Q: The target is a CARD domain-containing protein from Ovalentaria, possibly just one domain of it: DIAVIFPSGQKHFVDAHEAELIQRVSNIEPILDELKGKIIQQEAYDKIRAQQTPQEKMRALYNGPLKAGDAAKEAFYQSLKKHEPMLIEDLS

The starting minibinder is: QNLLSKNEILAIFKIPAEGYEDYSLRSVFFIFRDAMEGKLPDIVIVRKDGNWFIIRAPVEKSLKEKLKDVKAFLEDWFGKGNVELEIEEN

Computed backbone of the complex, before any changes:
């Protein structure tokens, strides 16, 4: 029953850790699959999936779908927790 | 008690936590911030009360009609019909 006070400018986790997430996330394909049809439209999914490295895929994700706003970022964060739990714990 | 000015109302959203047990209060805040489309007050209070997430946000009275859209956004995310909106006025 603890209340938390959030200032309106609170930075989202995935923005705060963008560089490290780009460098360290390797298992991005299941994340892309989970987000398809939610925050990633088919055309964006195909373009991201066509990138040759996980880092390039992550950069494309940040430059495209994640620009939509906090809900997109939150969906991505929840998928990261599911598929990269140790990385997310380490960064928390 | 004195958190509301003459031109503010207190928006209270209640969201069932069932199915979202692994969401933090921060996660709920970010969904709410997106729903508000940049019209967020300086502070927002989020808590968990049993099986409910509770958001308390002092907002300008002029945003009262927007709160229906905010409720709809939250319902789209958390489940249609599951979000309660209560408004406290001066």
């Amino acid at each position: 029953d603890i209340a938390v006070i959030f200032p309106s400018g609170q930075k989202h986790f995935v923005d705060a850790h963008e560089a490290e997430l780009i460098q360290r996330v390797s298992n991005i394909e299941p994340i892309l699959d989970e987000l398809k049809g939610k925050i990633i439209q088919q055309e964006a999914y195909d373009k991201i999936r066509a990138q040759q490295t996980p880092q390039e895929k992550m950069r494309a994700l940040y430059n495209g779908p994640l620009k939509a706003g906090d809900a997109a970022k939150e969906a991505f964060y929840q998928s990261l927790k599911k598929h990269e739990p140790m990385l997310i714990e380490d960064l928390s | 008690q004195n958190l509301l000015s003459k031109n503010e109302i207190l928006a209270i959203f209640k969201i069932p936590a069932e199915g979202y047990e692994d969401y933090s209060l921060r996660s709920v805040f970010f969904i709410f911030r997106d729903a508000m489309e940049g019209k967020l007050p300086d502070i927002v209070i989020v808590r968990k009360d049993g099986n409910w997430f509770i958001i308390r946000a002092p907002v300008e009275k002029s945003l009262k009609e927007k709160l229906k859209d905010v409720k709809a956004f939250l319902e789209d995310w958390f489940g249609k019909g599951n979000v309660e909106l209560e408004i406290e006025e001066n």

A: Every structure and binding outcome here is computed rather than measured.

Q: The first candidate puts aspartate in place of the binder's Ser27, valine in place of Ile31 and tyrosine in place of Phe73. Ser27 hydrogen-bonds to the target's Glu74 and Gln78, while the other two rest against its Ala71. Is predicted binding diminished?

A: Yes, greatly, so the starting design remains the parent. Asp27 keeps the Gln78 bond but brings a negative charge beside Glu74, probably causing repulsion. Both other positions lose their packing against Ala71.

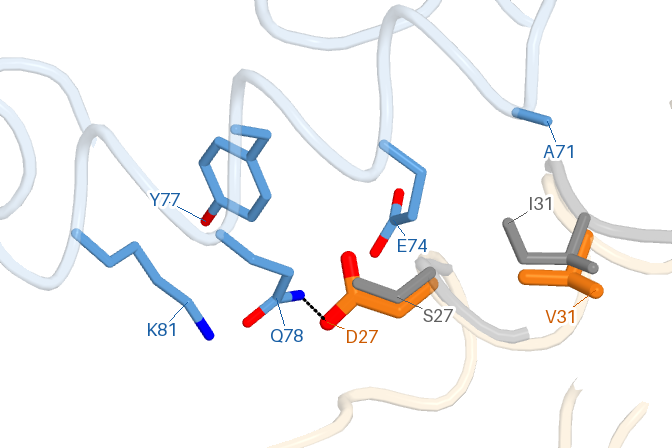
Aspartate in place of Ser27 and valine in place of Ile31 near Ala71, Glu74 and Gln78, with old side chains gray, new ones orange and target residues blue. The close-ups each come from a single predicted structure, whose polar contacts are dashed; the description keeps to bonds found in a majority of the models.

Q: Give a predicted verdict on leucine in place of Arg33 with phenylalanine in place of Arg47. Arg33 hydrogen-bonds to the target's backbone at Ser8 and Gln10 and forms a salt bridge with its Asp70; Arg47 touches its Ala3.

A: Far looser, with no reliable binding arrangement. Leucine can supply neither the charge nor the hydrogen bonds of Arg33, a likely cause.

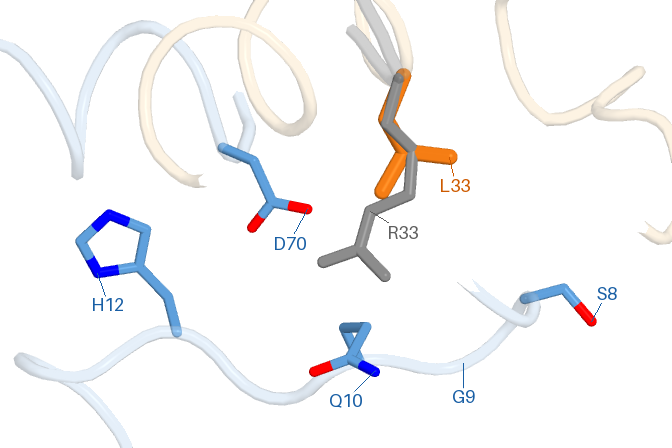
Leucine in place of Arg33, near the target's Ser8, Gln10 and Asp70.

Q: What is the predicted effect of valine in place of Asp34 and leucine in place of Pro41? Asp34 hydrogen-bonds to the target's backbone at Asp70 and Ala71; Pro41 grazes its Ser8.

A: Strongly negative, and the binder has no dependable placement. Asp34 appears to cap the start of a target helix by accepting bonds from exposed backbone NH groups, which valine's side chain cannot do.

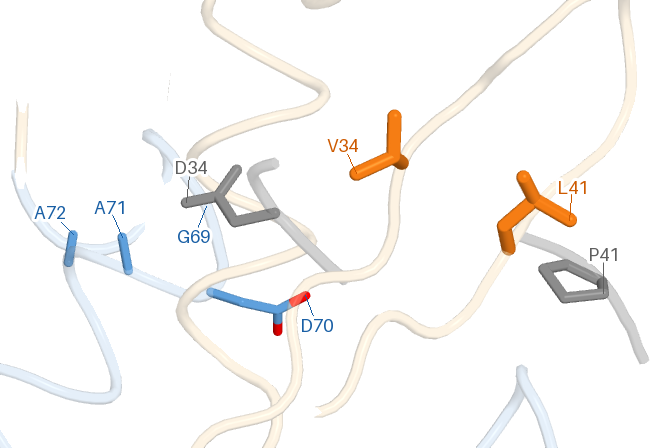
Valine in place of Asp34 and leucine in place of Pro41, overlaid on the parent's pose near target Asp70 and Ala71.

Q: Does tyrosine in place of Arg33, with glutamate in place of Val44, diminish predicted binding? Arg33 links the target's Ser8 loop to its Asp70, and Val44 pairs backbones with its Phe6.

A: Yes. Tyr33 merely leans on Ser8, and Glu44 touches Ile5 without the Phe6 pairing. The binder's Asp42 also loses its bond to Ser8. Gains elsewhere apparently cannot replace these anchors.

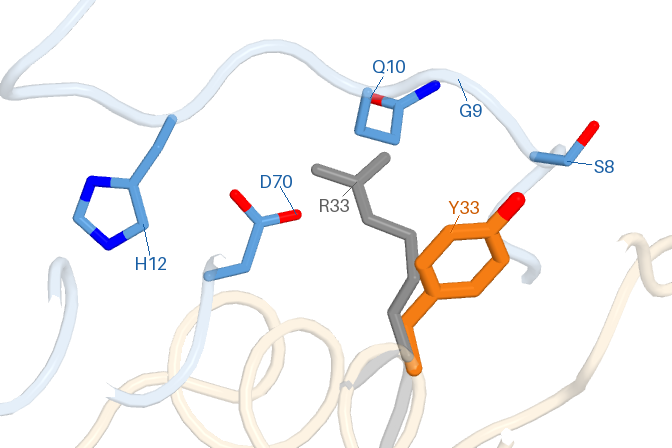
Tyrosine in place of Arg33, near the target's Ser8, Gln10 and Asp70.

Q: Is the model tighter or looser with lysine in place of that same Arg33 and glutamate in place of Asp49, which lies near the target's like-charged Asp1?

A: Looser. Lys33 retains the Asp70 salt bridge and Gln10 bond but misses Ser8, while Glu49 hardly reaches Asp1. Charge alone seems insufficient: arginine's broad tip can engage more partners at once.

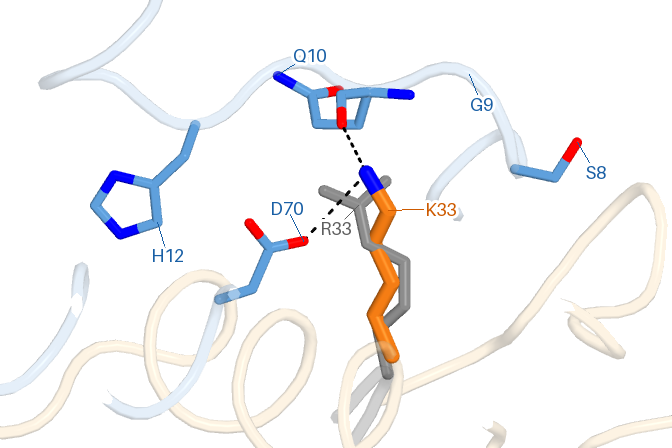
Lysine in place of Arg33, near the target's Ser8, Gln10 and Asp70.

Q: Next come leucine in place of Asp22, histidine in place of Tyr23 and leucine in place of Arg33. The first two sit in a loop by the target's Gln78, Asp22 only brushing it, and Arg33 holds its Asp70. What effect is expected?

A: A strongly negative one, leaving the complex uncertain. Losing arginine's polar network is again a plausible cause, though the loop substitutions may contribute.

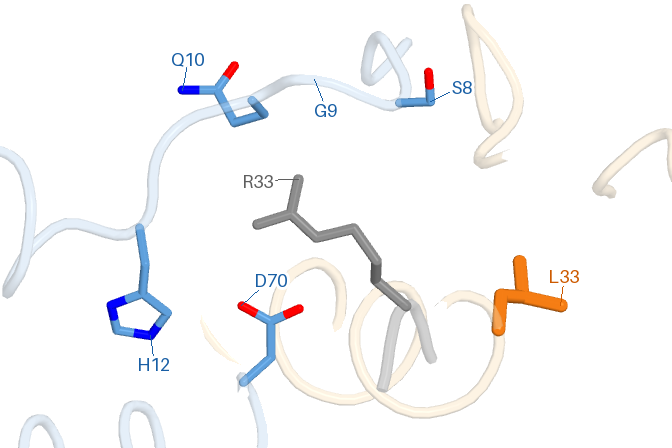
Leucine in place of Arg33, overlaid on the parent's pose near target Ser8, Gln10 and Asp70.

Q: Is computed binding diminished by threonine in place of Tyr23 and tyrosine in place of Ser27? Both original residues contact the target's Gln78, and Ser27 also bonds to its Glu74.

A: Yes, sharply. Thr23 still touches Gln78, but Tyr27 lies against Glu74 and Ala75 without serine's hydrogen bonds. The binder shifts, bringing its Asp34 near the target's like-charged Asp70. The ring is probably too bulky here.

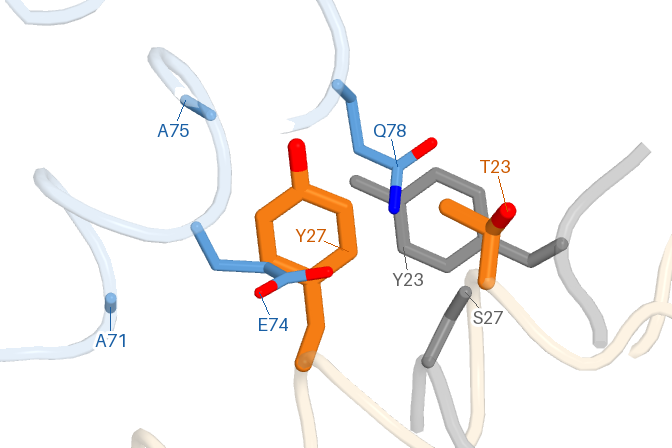
Tyrosine in place of Ser27 and threonine in place of Tyr23 near target Glu74, Ala75 and Gln78, with the old binder overlaid on the new pose.

Q: What is the predicted verdict on tyrosine in place of Phe30 and serine in place of Asp34? Phe30 nestles among the target's Gln10, Lys11, His12 and Asp70, and Asp34 caps the adjoining helix.

A: Looser. Tyr30 keeps those contacts and adds a bond to the Lys11 backbone, but Ser34 makes neither capping bond. The binder's Ile31 and Phe73 also leave Ala71, suggesting that the lost cap outweighs the gain.

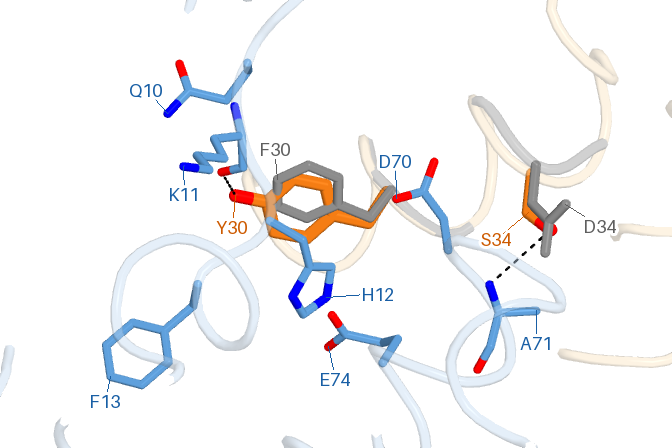
Tyrosine in place of Phe30 and serine in place of Asp34, near target Lys11, Asp70 and Ala71.

Q: Take proline in place of Asn2, glutamate in place of Asp34 and phenylalanine in place of Leu40. Asn2 has no lasting contact, Asp34 provides the cap, and Leu40 touches the target's Ser8. Is the modelled effect positive, negative or null?

A: Strongly negative, with no trustworthy pose. Glutamate keeps the charge but may be too long for the cap; the other substitutions could also matter.

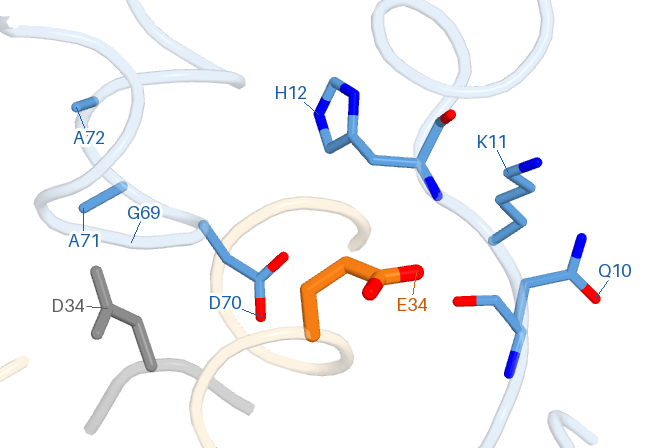
Glutamate in place of Asp34, overlaid on the parent's pose near target Asp70 and Ala71.

Q: Does predicted binding suffer with tyrosine in place of Phe29, lysine in place of Phe30 and methionine in place of Leu40? These cover the target's loop region from Phe6 to His12.

A: Yes, severely, and no convincing complex emerges. Flexible, charged lysine is probably a poor replacement for the flat ring of Phe30, though it is not tested alone.

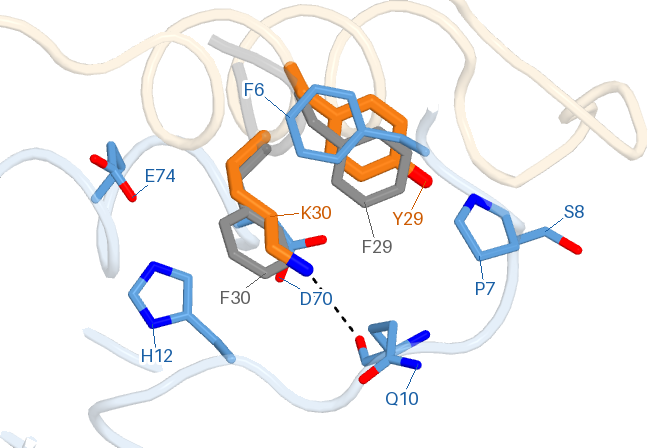
Lysine in place of Phe30 and tyrosine in place of Phe29, near target Phe6, Gln10 and His12.

Q: Give the computed verdict on serine in place of both Phe30, by the target's His12, and Leu40, by its Ser8.

A: Far looser. Ser30 hydrogen-bonds to Asp70 but loses Gln10, Lys11 and His12, and Ser40 scarcely meets Ser8. The binder's Ser27 also releases Glu74. One new bond seemingly cannot repay so much lost packing.

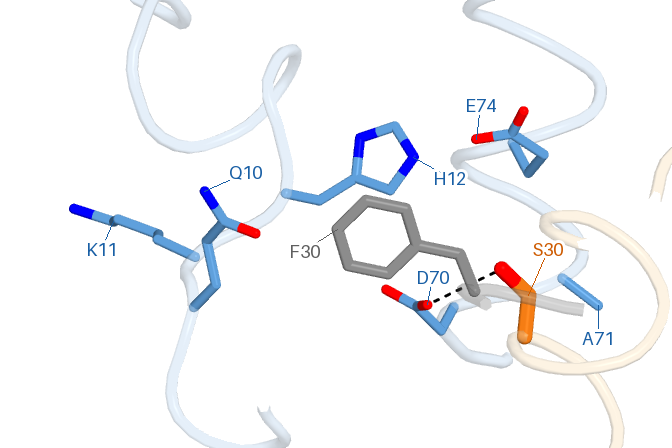
Serine in place of Phe30, near the target's Gln10, His12 and Asp70.

Q: What effect is predicted for alanine in place of Tyr23, serine in place of Arg33 and glutamine in place of Leu40? The originals touch the target's Gln78, its Ser8, Gln10 and Asp70, and its Ser8, respectively.

A: Strongly negative, with the binder's position unresolved. Short, neutral serine is unlikely to span the partners of Arg33.

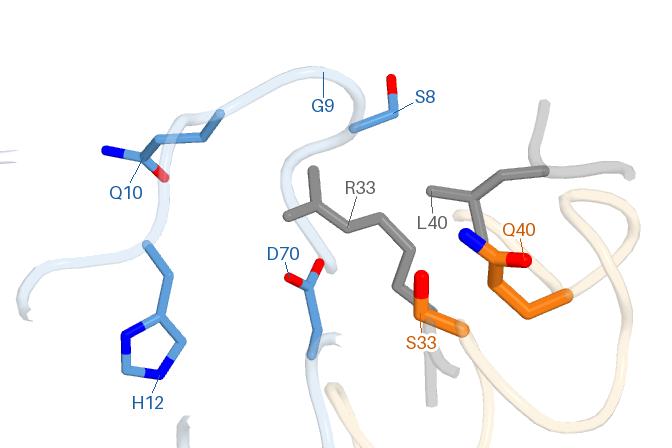
Serine in place of Arg33 and glutamine in place of Leu40, near target Ser8, Gln10 and Asp70.

Q: Is predicted binding diminished by glutamine in place of Arg26 and glutamate in place of Ile43? Arg26 lies against the target's Phe6, and Ile43, on a binder strand, against its Ile5.

A: No, it is enhanced, and this candidate becomes the parent. Both contacts persist, and the binder's Lys48 gains a backbone bond to the target's Asp1. Longer strand pairing may help, but the contacts do not reveal which substitution is responsible.

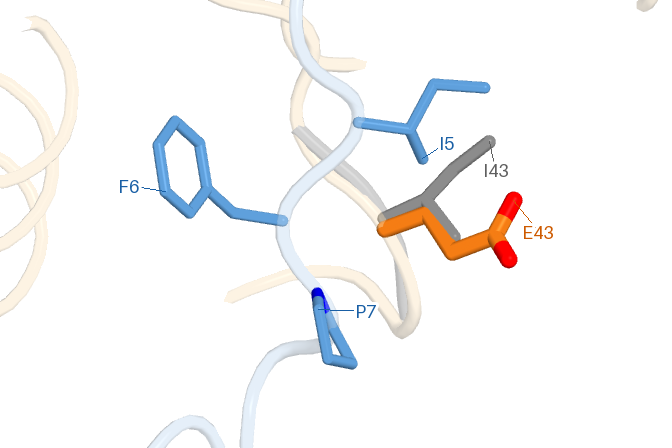
Glutamate in place of Ile43, near the target's Ile5, Phe6 and Pro7.

Q: Is the prediction tighter or looser for asparagine in place of Phe30 and glutamate in place of Ile45? Phe30 fills the site by the target's His12; Ile45 only skims its Ala3 to Ile5.

A: Far looser. Asn30 bonds to His12 and Glu74, and Glu45 touches Ala3 and Ile5, but the binder's Arg33 and Asp34 each lose a bond to the target's backbone. The ring may help seat these neighbors.

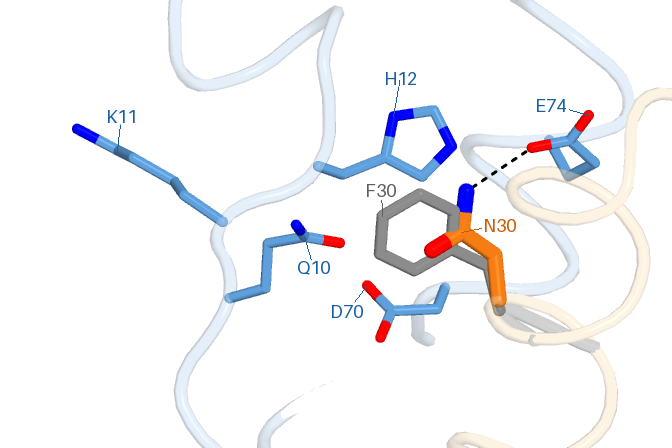
Asparagine in place of Phe30, near the target's His12, Asp70 and Glu74.

Q: What is the expected effect of tryptophan in place of Leu25 and methionine in place of Phe29? Leu25 meets the target's Val4 and Phe6, and Phe29 its Phe6 and Gln10.

A: Strongly negative. Trp25 keeps both partners, but Met29 loses Gln10, and the binder's Leu40 and Asp42 let go of the target's Ser8. Reshaping this hydrophobic patch may pry the loop away.

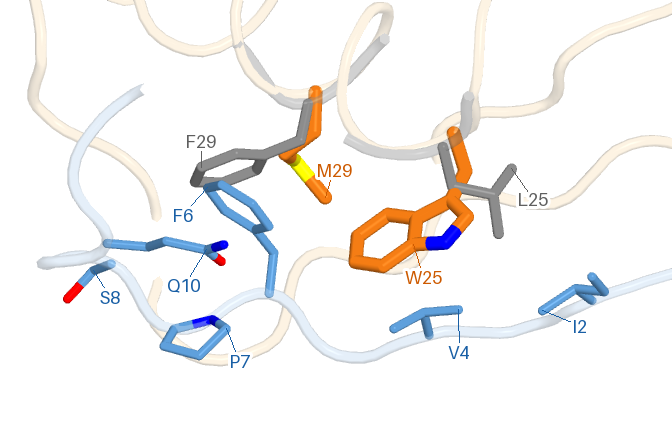
Tryptophan in place of Leu25 and methionine in place of Phe29, near target Val4, Phe6 and Gln10.

Q: Consider lysine in place of Ala17, leucine in place of Ile31 and lysine in place of Asp49. Ala17 has no stable contact, Ile31 touches the target's Ala71 and Glu74, and Asp49 grazes its Asp1. Is modelled binding diminished?

A: No, it is enhanced, making this the new parent. Leu31 keeps both partners, and neither lysine makes a firm contact. The binder's Leu25 and Lys48 now engage the target's Ile2, and its Trp77 reaches Glu74, although its Asp34 loses one capping bond. Better overall seating may explain the gain, but no single substitution can claim it.

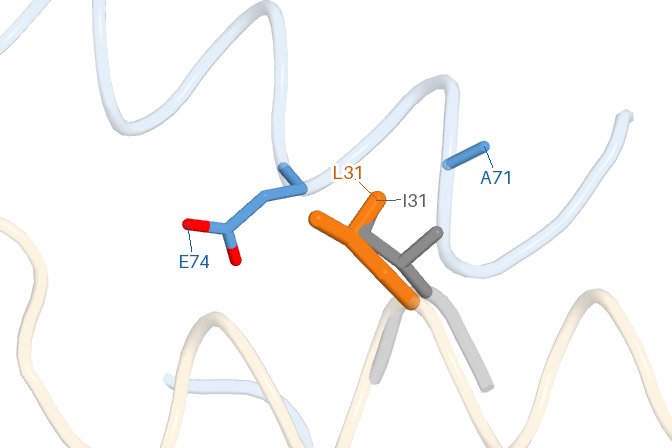
Leucine in place of Ile31, beside the target's Ala71 and Glu74.

Q: What is the predicted verdict on phenylalanine in place of both Leu25 and Pro41? Leu25 now covers the target's Ile2, Ala3, Val4 and Phe6, while Pro41 brushes its Ser8.

A: Looser. Phe25 has the same partners, and Phe41 bonds to Ser8 through its backbone, but the binder's Leu40 loses Ser8. Its Asp34 regains the second capping bond while approaching the like charge of target Asp70. These mixed changes offer no clear explanation.

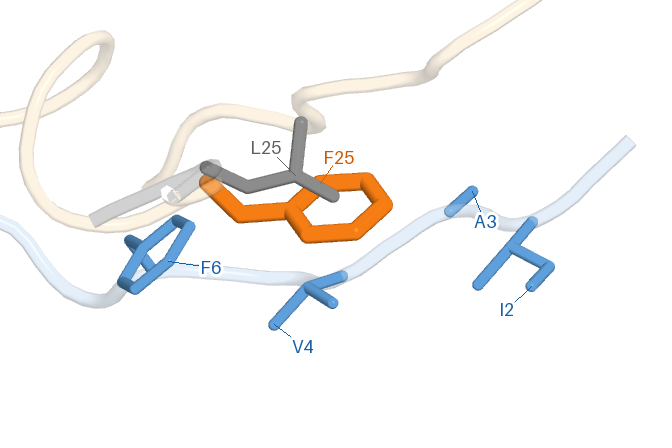
Phenylalanine in place of Leu25, near the target's Ile2, Val4 and Phe6.

Q: What effect is computed for asparagine in place of both Phe30, which rests against the target's Gln10 to His12, and Lys49, which hardly touches its Asp1?

A: Strongly negative, with no settled pose. Since Lys49 makes so little contact, the missing ring is the likelier cause.

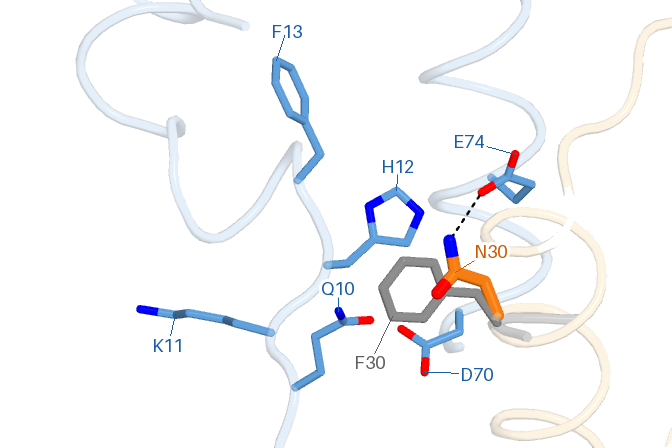
Asparagine in place of Phe30, near the target's Gln10, His12 and Asp70.

Q: Is predicted binding diminished by glutamine in place of Leu40, against the target's Ser8, and isoleucine in place of Lys48, which pairs backbones with its Ile2?

A: No, it is about the same, and the parent stays. Gln40 keeps its contact with Ser8 and adds a hydrogen bond. Ile48 preserves the pairing, presumably because that needs only the backbone.

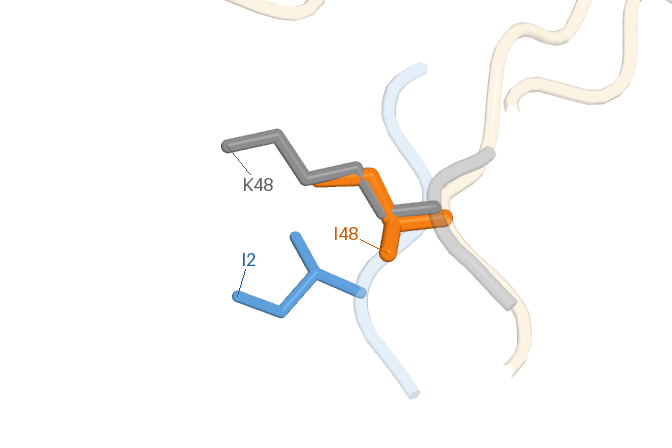
Isoleucine in place of Lys48, beside the target's Ile2.

Q: Which design is best overall?

A: The current parent, predicted to bind far better than the start, with a confidently modelled interface. It carries Lys17, Gln26, Leu31, Glu43 and Lys49: QNLLSKNEILAIFKIPKEGYEDYSLQSVFFLFRDAMEGKLPDEVIVRKKGNWFIIRAPVEKSLKEKLKDVKAFLEDWFGKGNVELEIEEN

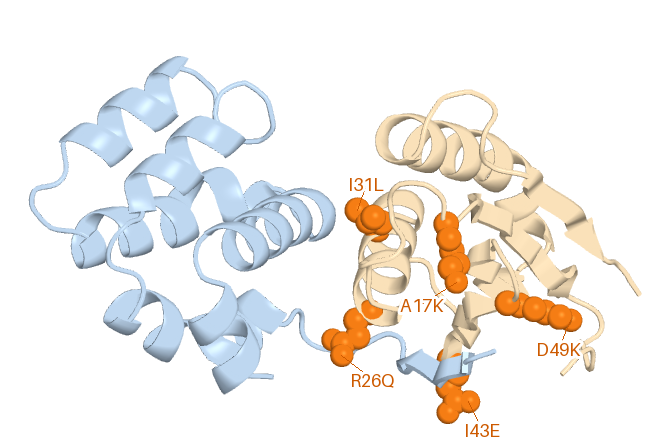
The final complex, with the target pale blue, the binder pale orange and side chains that differ from the start as orange spheres.

Q: What does this target want from a binder?

A: The predictions favor a strand and a helix working together. Along the strand and its preceding loop, binder positions 42, 44, 46 and 48 pair backbones with the target's Ser8, Phe6, Val4 and Ile2. On the helix, Leu25 and Phe29 cover the target's hydrophobic strand, and aromatic Phe30 fills the site by its His12.

The favored polar anchors are small, neutral Ser27 for the target's Glu74 and Gln78, Arg33 for its loop backbone and Asp70, and short Asp34 for its helix cap. The binder's Leu31 and Trp77 supply hydrophobic cover over the target's Ala71.

Most substitutions come in groups, so individual preferences are inferences. Positions 26, 40, 43 and 48 appear to allow variety. The predictions argue against acidic or bulky residues at 27, large rings at 25, losing the ring at 30, and replacing Arg33 or Asp34, even with residues of the same charge.